# Designing a nanobody against a HEAT repeat protein

The target is a HEAT repeat domain-containing protein from Methanomicrobiales.

Target sequence: MSYMDIENLSMDELLKLLRHREIEIRWRAARALGSCGGDAVNPLIARLYDDDQNVRMLSIWSLGRIGDKRAIGPISRALHDPDTMIQIASEGALSRLRRS

Starting nanobody, numbered sequentially rather than by an antibody scheme: QVQLVESGGGSVQAGGSLRLSCAASGSTLSNRVKAWFRQAPGKGREGVAVIFPDGTSMDAVKGRFTISQDNAKNTLYLQMNSLKPEDTAMYYCAAEGPGVWGSGGSIEDNFSYWGQGTQVTVSS

In silico complex, binder last:
Amino acid sequence: MSYMDIENLSMDELLKLLRHREIEIRWRAARALGSCGGDAVNPLIARLYDDDQNVRMLSIWSLGRIGDKRAIGPISRALHDPDTMIQIASEGALSRLRRS
Amino acid sequence: QVQLVESGGGSVQAGGSLRLSCAASGSTLSNRVKAWFRQAPGKGREGVAVIFPDGTSMDAVKGRFTISQDNAKNTLYLQMNSLKPEDTAMYYCAAEGPGVWGSGGSIEDNFSYWGQGTQVTVSS
């Protein structure tokens, strides 16, 4: 799936790609989800509890890009994630959400 | 095999800025995920920032740190602004290793190549 136009995929397809074996596809899907607007917010919040630490990090990043304040509470809990990269992603996303 | 060498650390007063560099040799960084980590005395190592091959990145510590890359120089950077005493740590650059990102571990586990570290000391 290299160089496929991921940005034209459906939201459901993009959510599945957050688990893709190739890292480039994962972050491009997260970036595209960040442009989907409010419809992606609740599905992405659900993924903050994913067993895959990479899915959690990328979902936080996408939520910060969407800018919907519904994500503030859920992301605030991720400040306590045991993974320090997820803690940093959570701080960055909260900073964006509180300014918007 | 990739070798990473950090530079640019040093002592600075609170409020100051530093720019860390990470020069790579042996292979290019351009198609790898790259990150900066730090470890303060008596604490575990923690992530600071991550950058993907296309130059997109995740936000660094409260918007004060910015990761960037220069693919022509095979070099990774960390711009650190508004430094605080709590930023005092050994800073390491790291690059994605071979294989796939797995579940059930830490994001740090995705990185197989590490530099020796460069010390940043921020005095009040």

Every structure and outcome here is a computed prediction, not a measurement.

Candidate 1 makes D54S and D59N. In CDR2, D54 rests on target W27 and forms a salt bridge with target R31, while D59 grazes target I88 and G92. With these substitutions, the modelled complex seems far more loosely bound. No reliable pose emerges, though losing the salt bridge is a plausible cause.

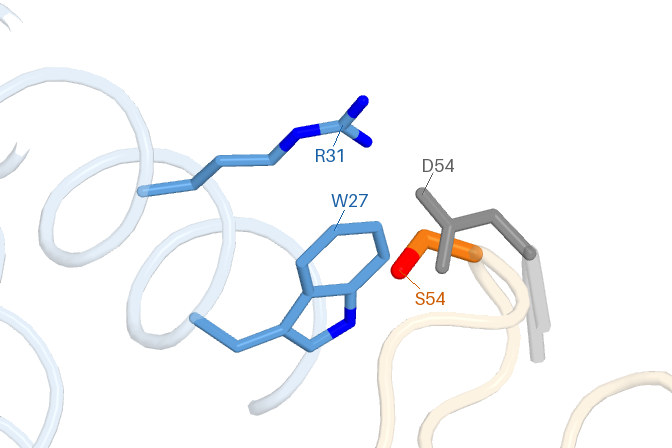
D54S on the earlier pose, with the old side chain gray, the new one orange, and target W27 and R31 blue. Dashes in these pictures mark polar contacts in a single prediction; the description keeps to bonds found in a majority of the models.

Candidate 2 replaces the same aspartates through D54W and D59V, adding G104S and S106T where the CDR3 backbone hydrogen-bonds to target Q53. The predicted call: worse. The binder's placement is uncertain, so contacts cannot explain the loss.

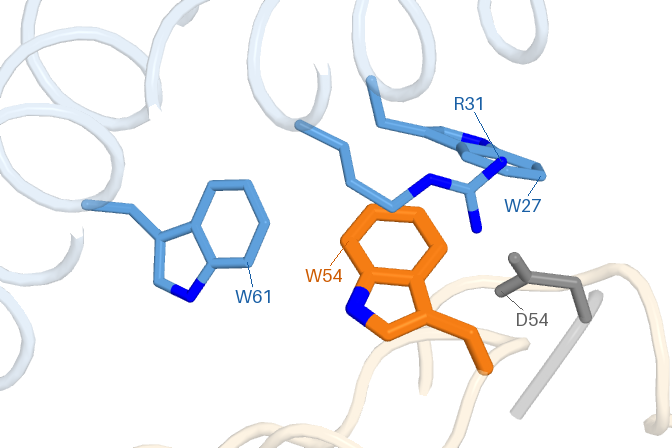
D54W beside target W27, R31 and W61.

Candidate 3 combines F52L, S57V, G104N and S106N. F52 lies against target W27, S57 brushes target W61, and the other two bond to target Q53. All told, the variant is predicted to bind more weakly. L52 reaches both tryptophans, but N104 and N106 lose their bonds, as does binder G105. Binder I107 switches its backbone bond from target D83 to Q53, suggesting a disturbed loop.

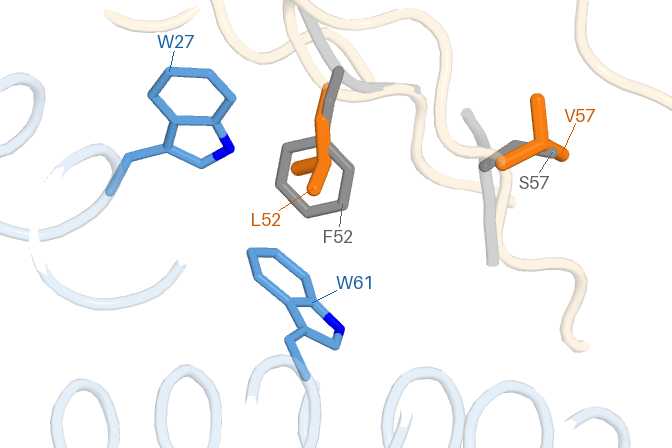
F52L and S57V near target W27 and W61, with the old binder on the new pose.

Candidate 4 carries V33A, W101L, G104F and G105A. V33 skims target I23, W101 nestles among target I23, R26, N54 and M57, and both glycines bond to target Q53. Bearing these substitutions, the binder is expected to bind less strongly. The pose is unresolved; a smaller residue at 101 or a less flexible loop could be responsible.

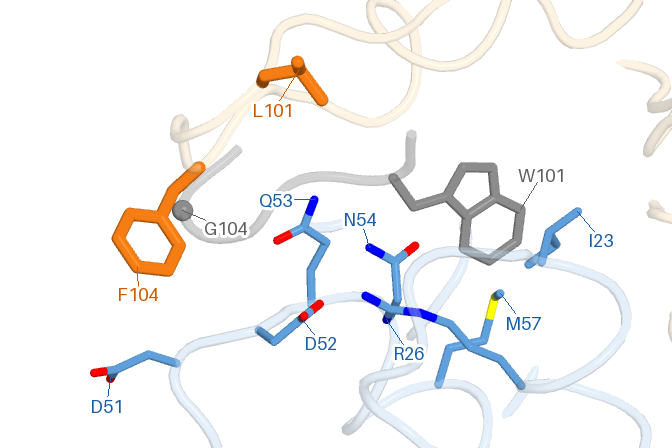
W101L and G104F on the earlier pose, near target I23, R26, Q53 and N54.

Candidate 5 pairs D59S, at the fringe by target I88 and G92, with S103T, where serine contacts target D52. Versus the working design, still the starting sequence, it is predicted to bind worse. T103 keeps its contact and S59 still grazes target I88, so the contacts offer little explanation.

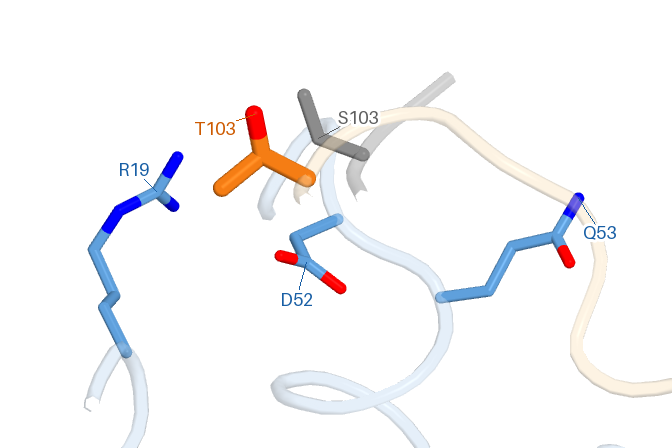
S103T with target R19, D52 and Q53.

Candidate 6 makes P53L and M58F. P53 lightly touches target W27, and M58 sits against target M57, W61 and A89. With this pair, the modelled complex seems more loosely bound. Without a dependable pose, the cause stays open.

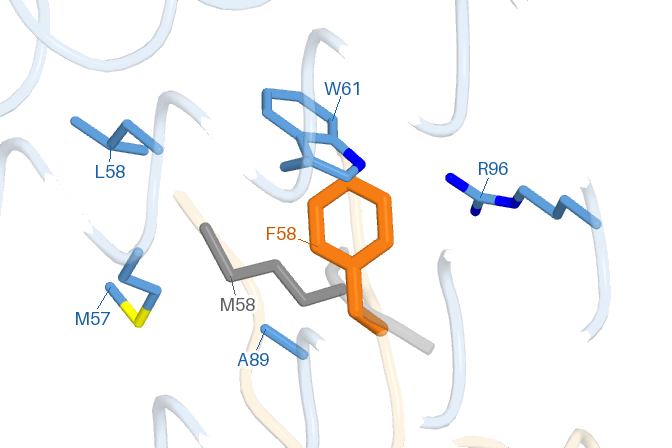
M58F on the earlier pose, near target M57, W61 and A89.

Candidate 7 combines V33F, F52Y, M58Y and G99S. V33 skims target I23, F52 meets target W27, M58 meets target M57, W61 and A89, and G99 has no consistent partner. The predicted call: far better, making this the working design. F33 lies on target W27 and M57, and Y52 spans target W27 and W61. Y58 contacts target A89, G92 and R96, hydrogen-bonding to the arginine, while S99 makes only glancing contact. Broader aromatic coverage of these helices probably helps, though no substitution can be credited alone.

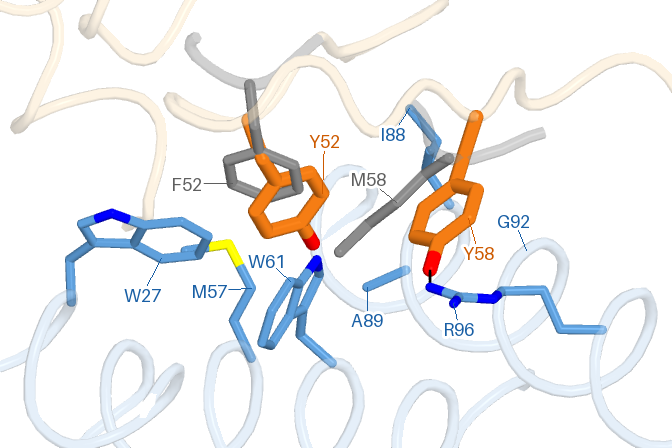
M58Y and F52Y near target W27, W61, G92 and R96, with the old binder on the new pose.

Candidate 8 makes S99N and N110S. S99 brushes target R21 and I23; N110 touches target I23 and hydrogen-bonds to target N54. All told, the variant is predicted to bind far more weakly. S110 keeps the bond but leaves target I23, N99 disengages, and binder Y58 loses its packing against target R96. These modest changes may only partly explain the drop.

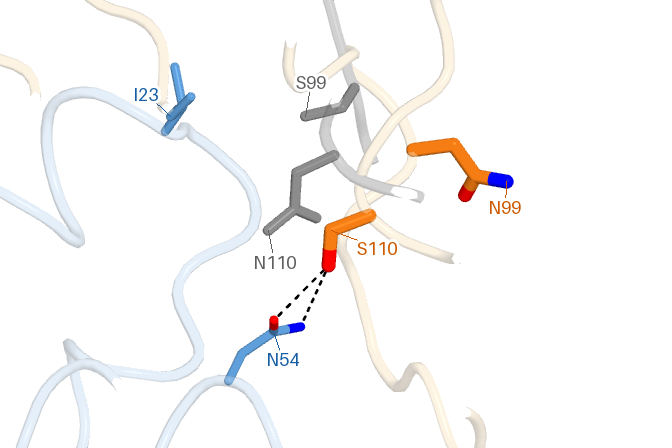
N110S and S99N with target I23 and N54.

Candidate 9 brings Y52V and I107R. Y52 spans target W27 and W61, while I107 sits among target Q53, N54, M57, D83, M85 and I86. Bearing both substitutions, the binder is expected to bind much less strongly. No trustworthy pose results. Valine may cover the tryptophans poorly, and arginine may not suit a partly hydrophobic pocket.

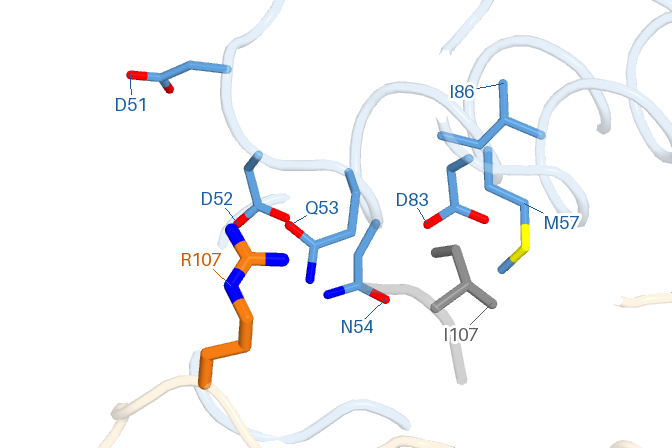
I107R on the earlier pose, among target Q53, M57, D83 and I86.

Candidate 10 carries F33W, Y52W, D54E and V100T. The first three old residues all contact target W27, and V100 grazes target R21. Versus the working design, predicted binding is far worse. W52 adds target M57 and L58, but W33 and E54 leave target W27, and T100 has no lasting contact. The two larger rings may compete for space.

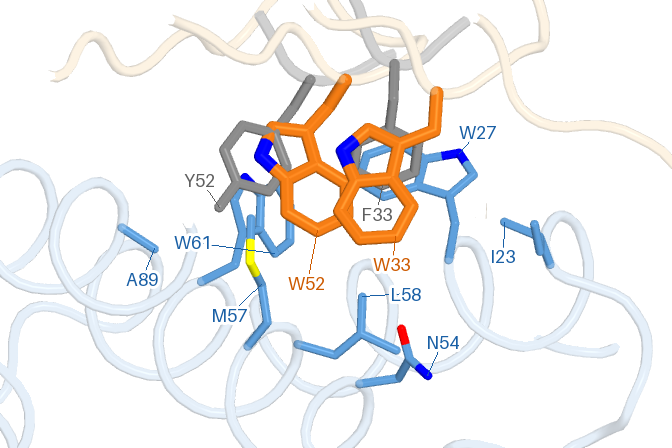
Y52W and F33W with target W27, M57, L58 and W61.

Candidate 11 combines D54G, Y58F, G105S and I107S. D54 touches target W27, Y58 bonds to target R96, G105 bonds to target Q53, and I107 fills its pocket. With these changes, the modelled complex seems far more loosely bound. S105 keeps its backbone bond, but F58 loses the hydrogen bond. S107 bonds to target D83 yet gives up target M57 and I86, suggesting that an extra polar contact does not repay the lost burial.

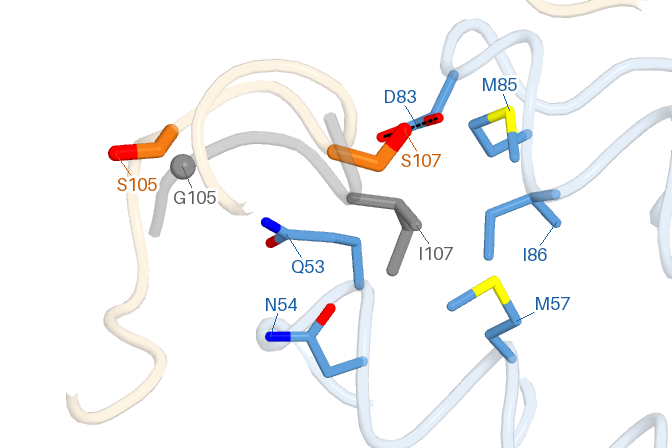
I107S and G105S with target Q53, M57, D83, M85 and I86.

Candidate 12 makes W101P and G104L. In the working design, W101 leans on target R21 and G104 skims target Q53. The predicted call: far worse. L104 reaches target D51, but P101 makes no stable contact and binder I107 loses target N54. Adding proline and removing glycine may reshape the loop.

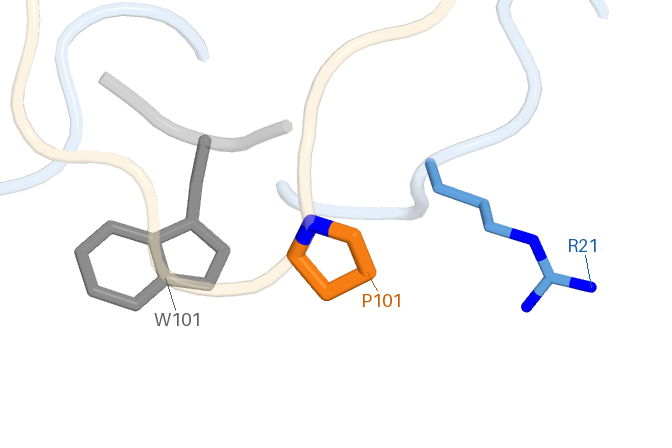
W101P near target R21, with the old binder on the new pose.

Candidate 13 carries D59W, W101R, G102S and I107K. D59 grazes target I88, W101 meets target R21, G102 brushes target D52 through N54, and I107 occupies its pocket. All told, the variant is predicted to bind far more weakly. R101, S102 and K107 all fail to engage, and binder N110 loses its bond to target N54. Charge at 107 is again a suspect.

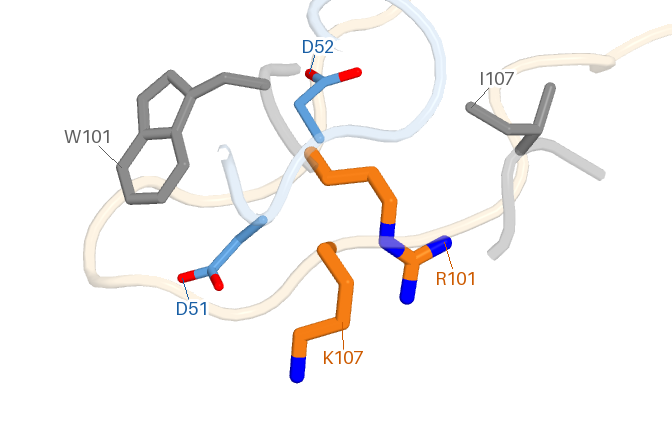
I107K and W101R near target D51 and D52, with the old binder on the new pose.

Candidate 14 makes F33L, Y52R, Y58F and F111N. F33 and Y52 share target W27, Y58 bonds to target R96, and F111 rests on target M85. Bearing these substitutions, the binder is expected to bind much less strongly. Its position is uncertain, but removing three aromatic rings probably strips away useful hydrophobic surface.

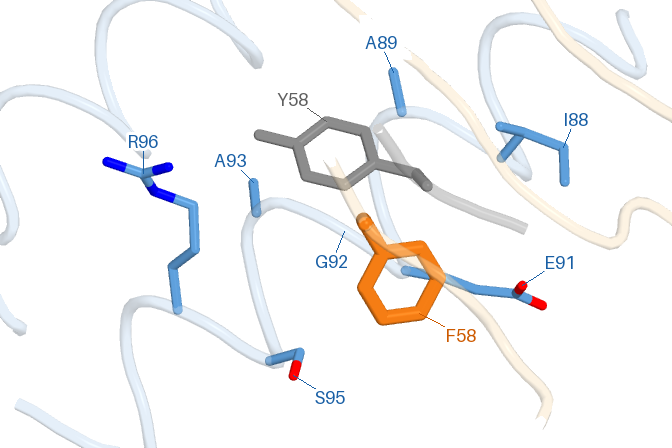
Y58F with target A89, G92 and R96.

Candidate 15 pairs P98R with S106R. P98 has no regular partner, and S106 only brushes target Q53 and D83. Versus the working design, it is predicted to bind better, and both substitutions carry forward. R98 forms a backbone-to-backbone hydrogen bond with target I23, R106 stays peripheral, and binder Y58 loses its packing against target R96. Replacing proline frees a backbone NH and relaxes the chain, which may help, as may positive charge near target D83. Neither change is tested alone.

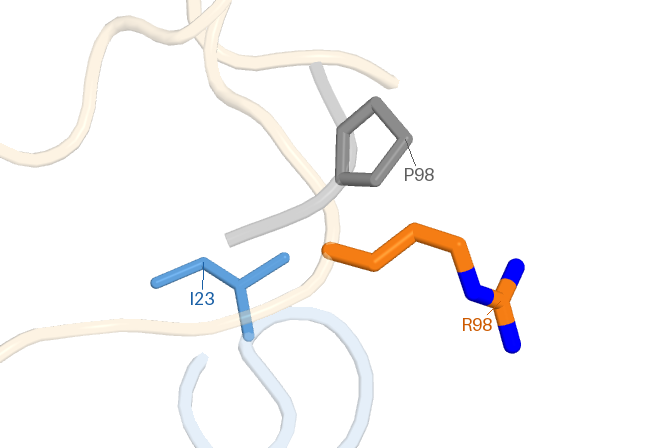
P98R beside target I23.

Candidate 16 combines D54S, T56W, R98N and V100T. D54 now forms a salt bridge with target R65, T56 grazes target W61 and R96, and R98 and V100 bond to the backbone of target I23 and R21, respectively. With these substitutions, the modelled complex seems far more loosely bound. W56 spreads over target W61, G64, R65 and R96, but the salt bridge and both backbone bonds vanish, probably outweighing that gain.

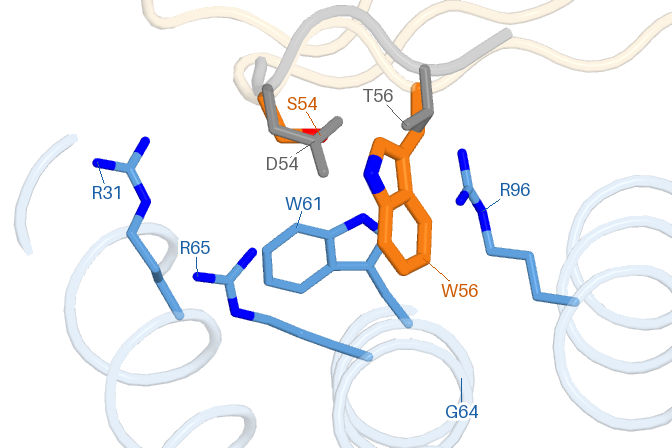
T56W and D54S with target W61, G64, R65 and R96.

Candidate 17 makes F33Y and Y52N. F33 contacts target W27, M57 and M85, and Y52 contacts target W27, W61 and A89. The predicted call: far worse. Y33 loses target M85, N52 keeps only target W27, and the backbone bonds of binder R98 and V100 disappear. Poorer hydrophobic contact here may shift CDR3 too.

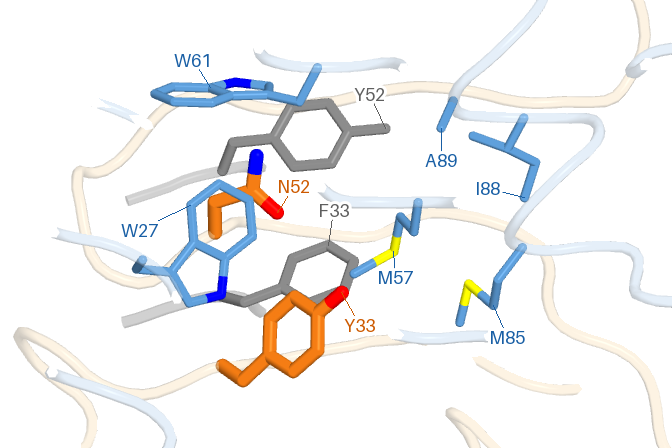
F33Y and Y52N with target W27, M57, W61, M85 and A89.

Candidate 18 carries V50K, Y58S, S99D and V100I. V50 sits against target M85 and I88, Y58 meets target G92, and S99 skims target R21. V100 bonds to that arginine's backbone and touches target I23 and R26. All told, the variant is predicted to bind far more weakly. There is no reliable pose to inspect, though lysine facing a hydrophobic patch is one plausible cost.

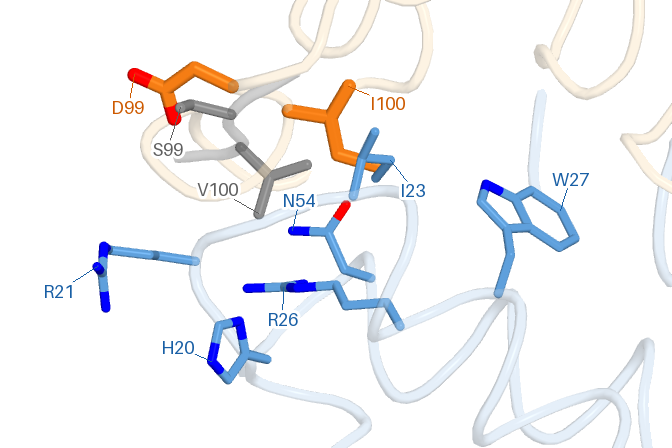
V100I and S99D on the earlier pose, near target R21, I23 and R26.

The best design overall is candidate 15, carrying V33F, F52Y, M58Y, P98R, G99S and S106R. It is predicted to bind far better than the start, with a confidently modelled interface.

Final sequence: QVQLVESGGGSVQAGGSLRLSCAASGSTLSNRFKAWFRQAPGKGREGVAVIYPDGTSYDAVKGRFTISQDNAKNTLYLQMNSLKPEDTAMYYCAAEGRSVWGSGGRIEDNFSYWGQGTQVTVSS

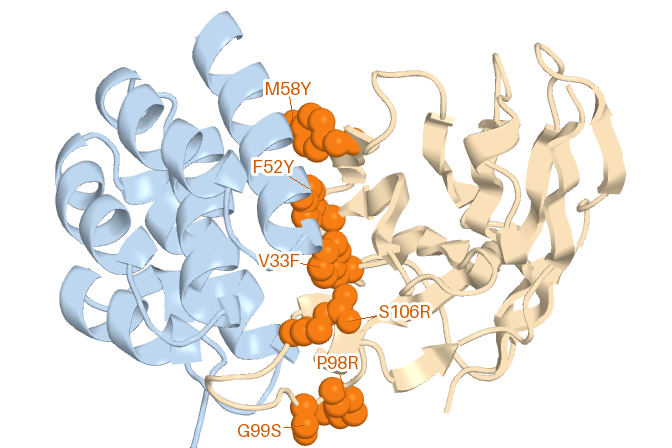
The final complex, with the target pale blue, the binder pale orange, and side chains that differ from the start as orange spheres.

The predictions favor a binder that covers the target's exposed hydrophobic helices with aromatic rings. Binder F33 and Y52 together cover target W27, M57, W61, M85 and A89, while Y58 lies against target G92. Binder F37, V50 and F111 gather around target M85, and an acidic D54 pairs with target R65 at the edge.

In CDR3, they favor hydrophobic I107 in the pocket by target M57, M85 and I86, and N110 bonded to target N54. Much of the remaining grip comes from backbone: binder R98 and V100 pair with target I23 and R21, and glycines 104 and 105 bond to target Q53.

The predictions disfavor designs with charged or small polar residues at 107, nonaromatic residues at 52, tryptophan at both 33 and 52, or replacements for D54, W101 or those two glycines. Because every candidate changes several positions, these preferences are inferred from combinations.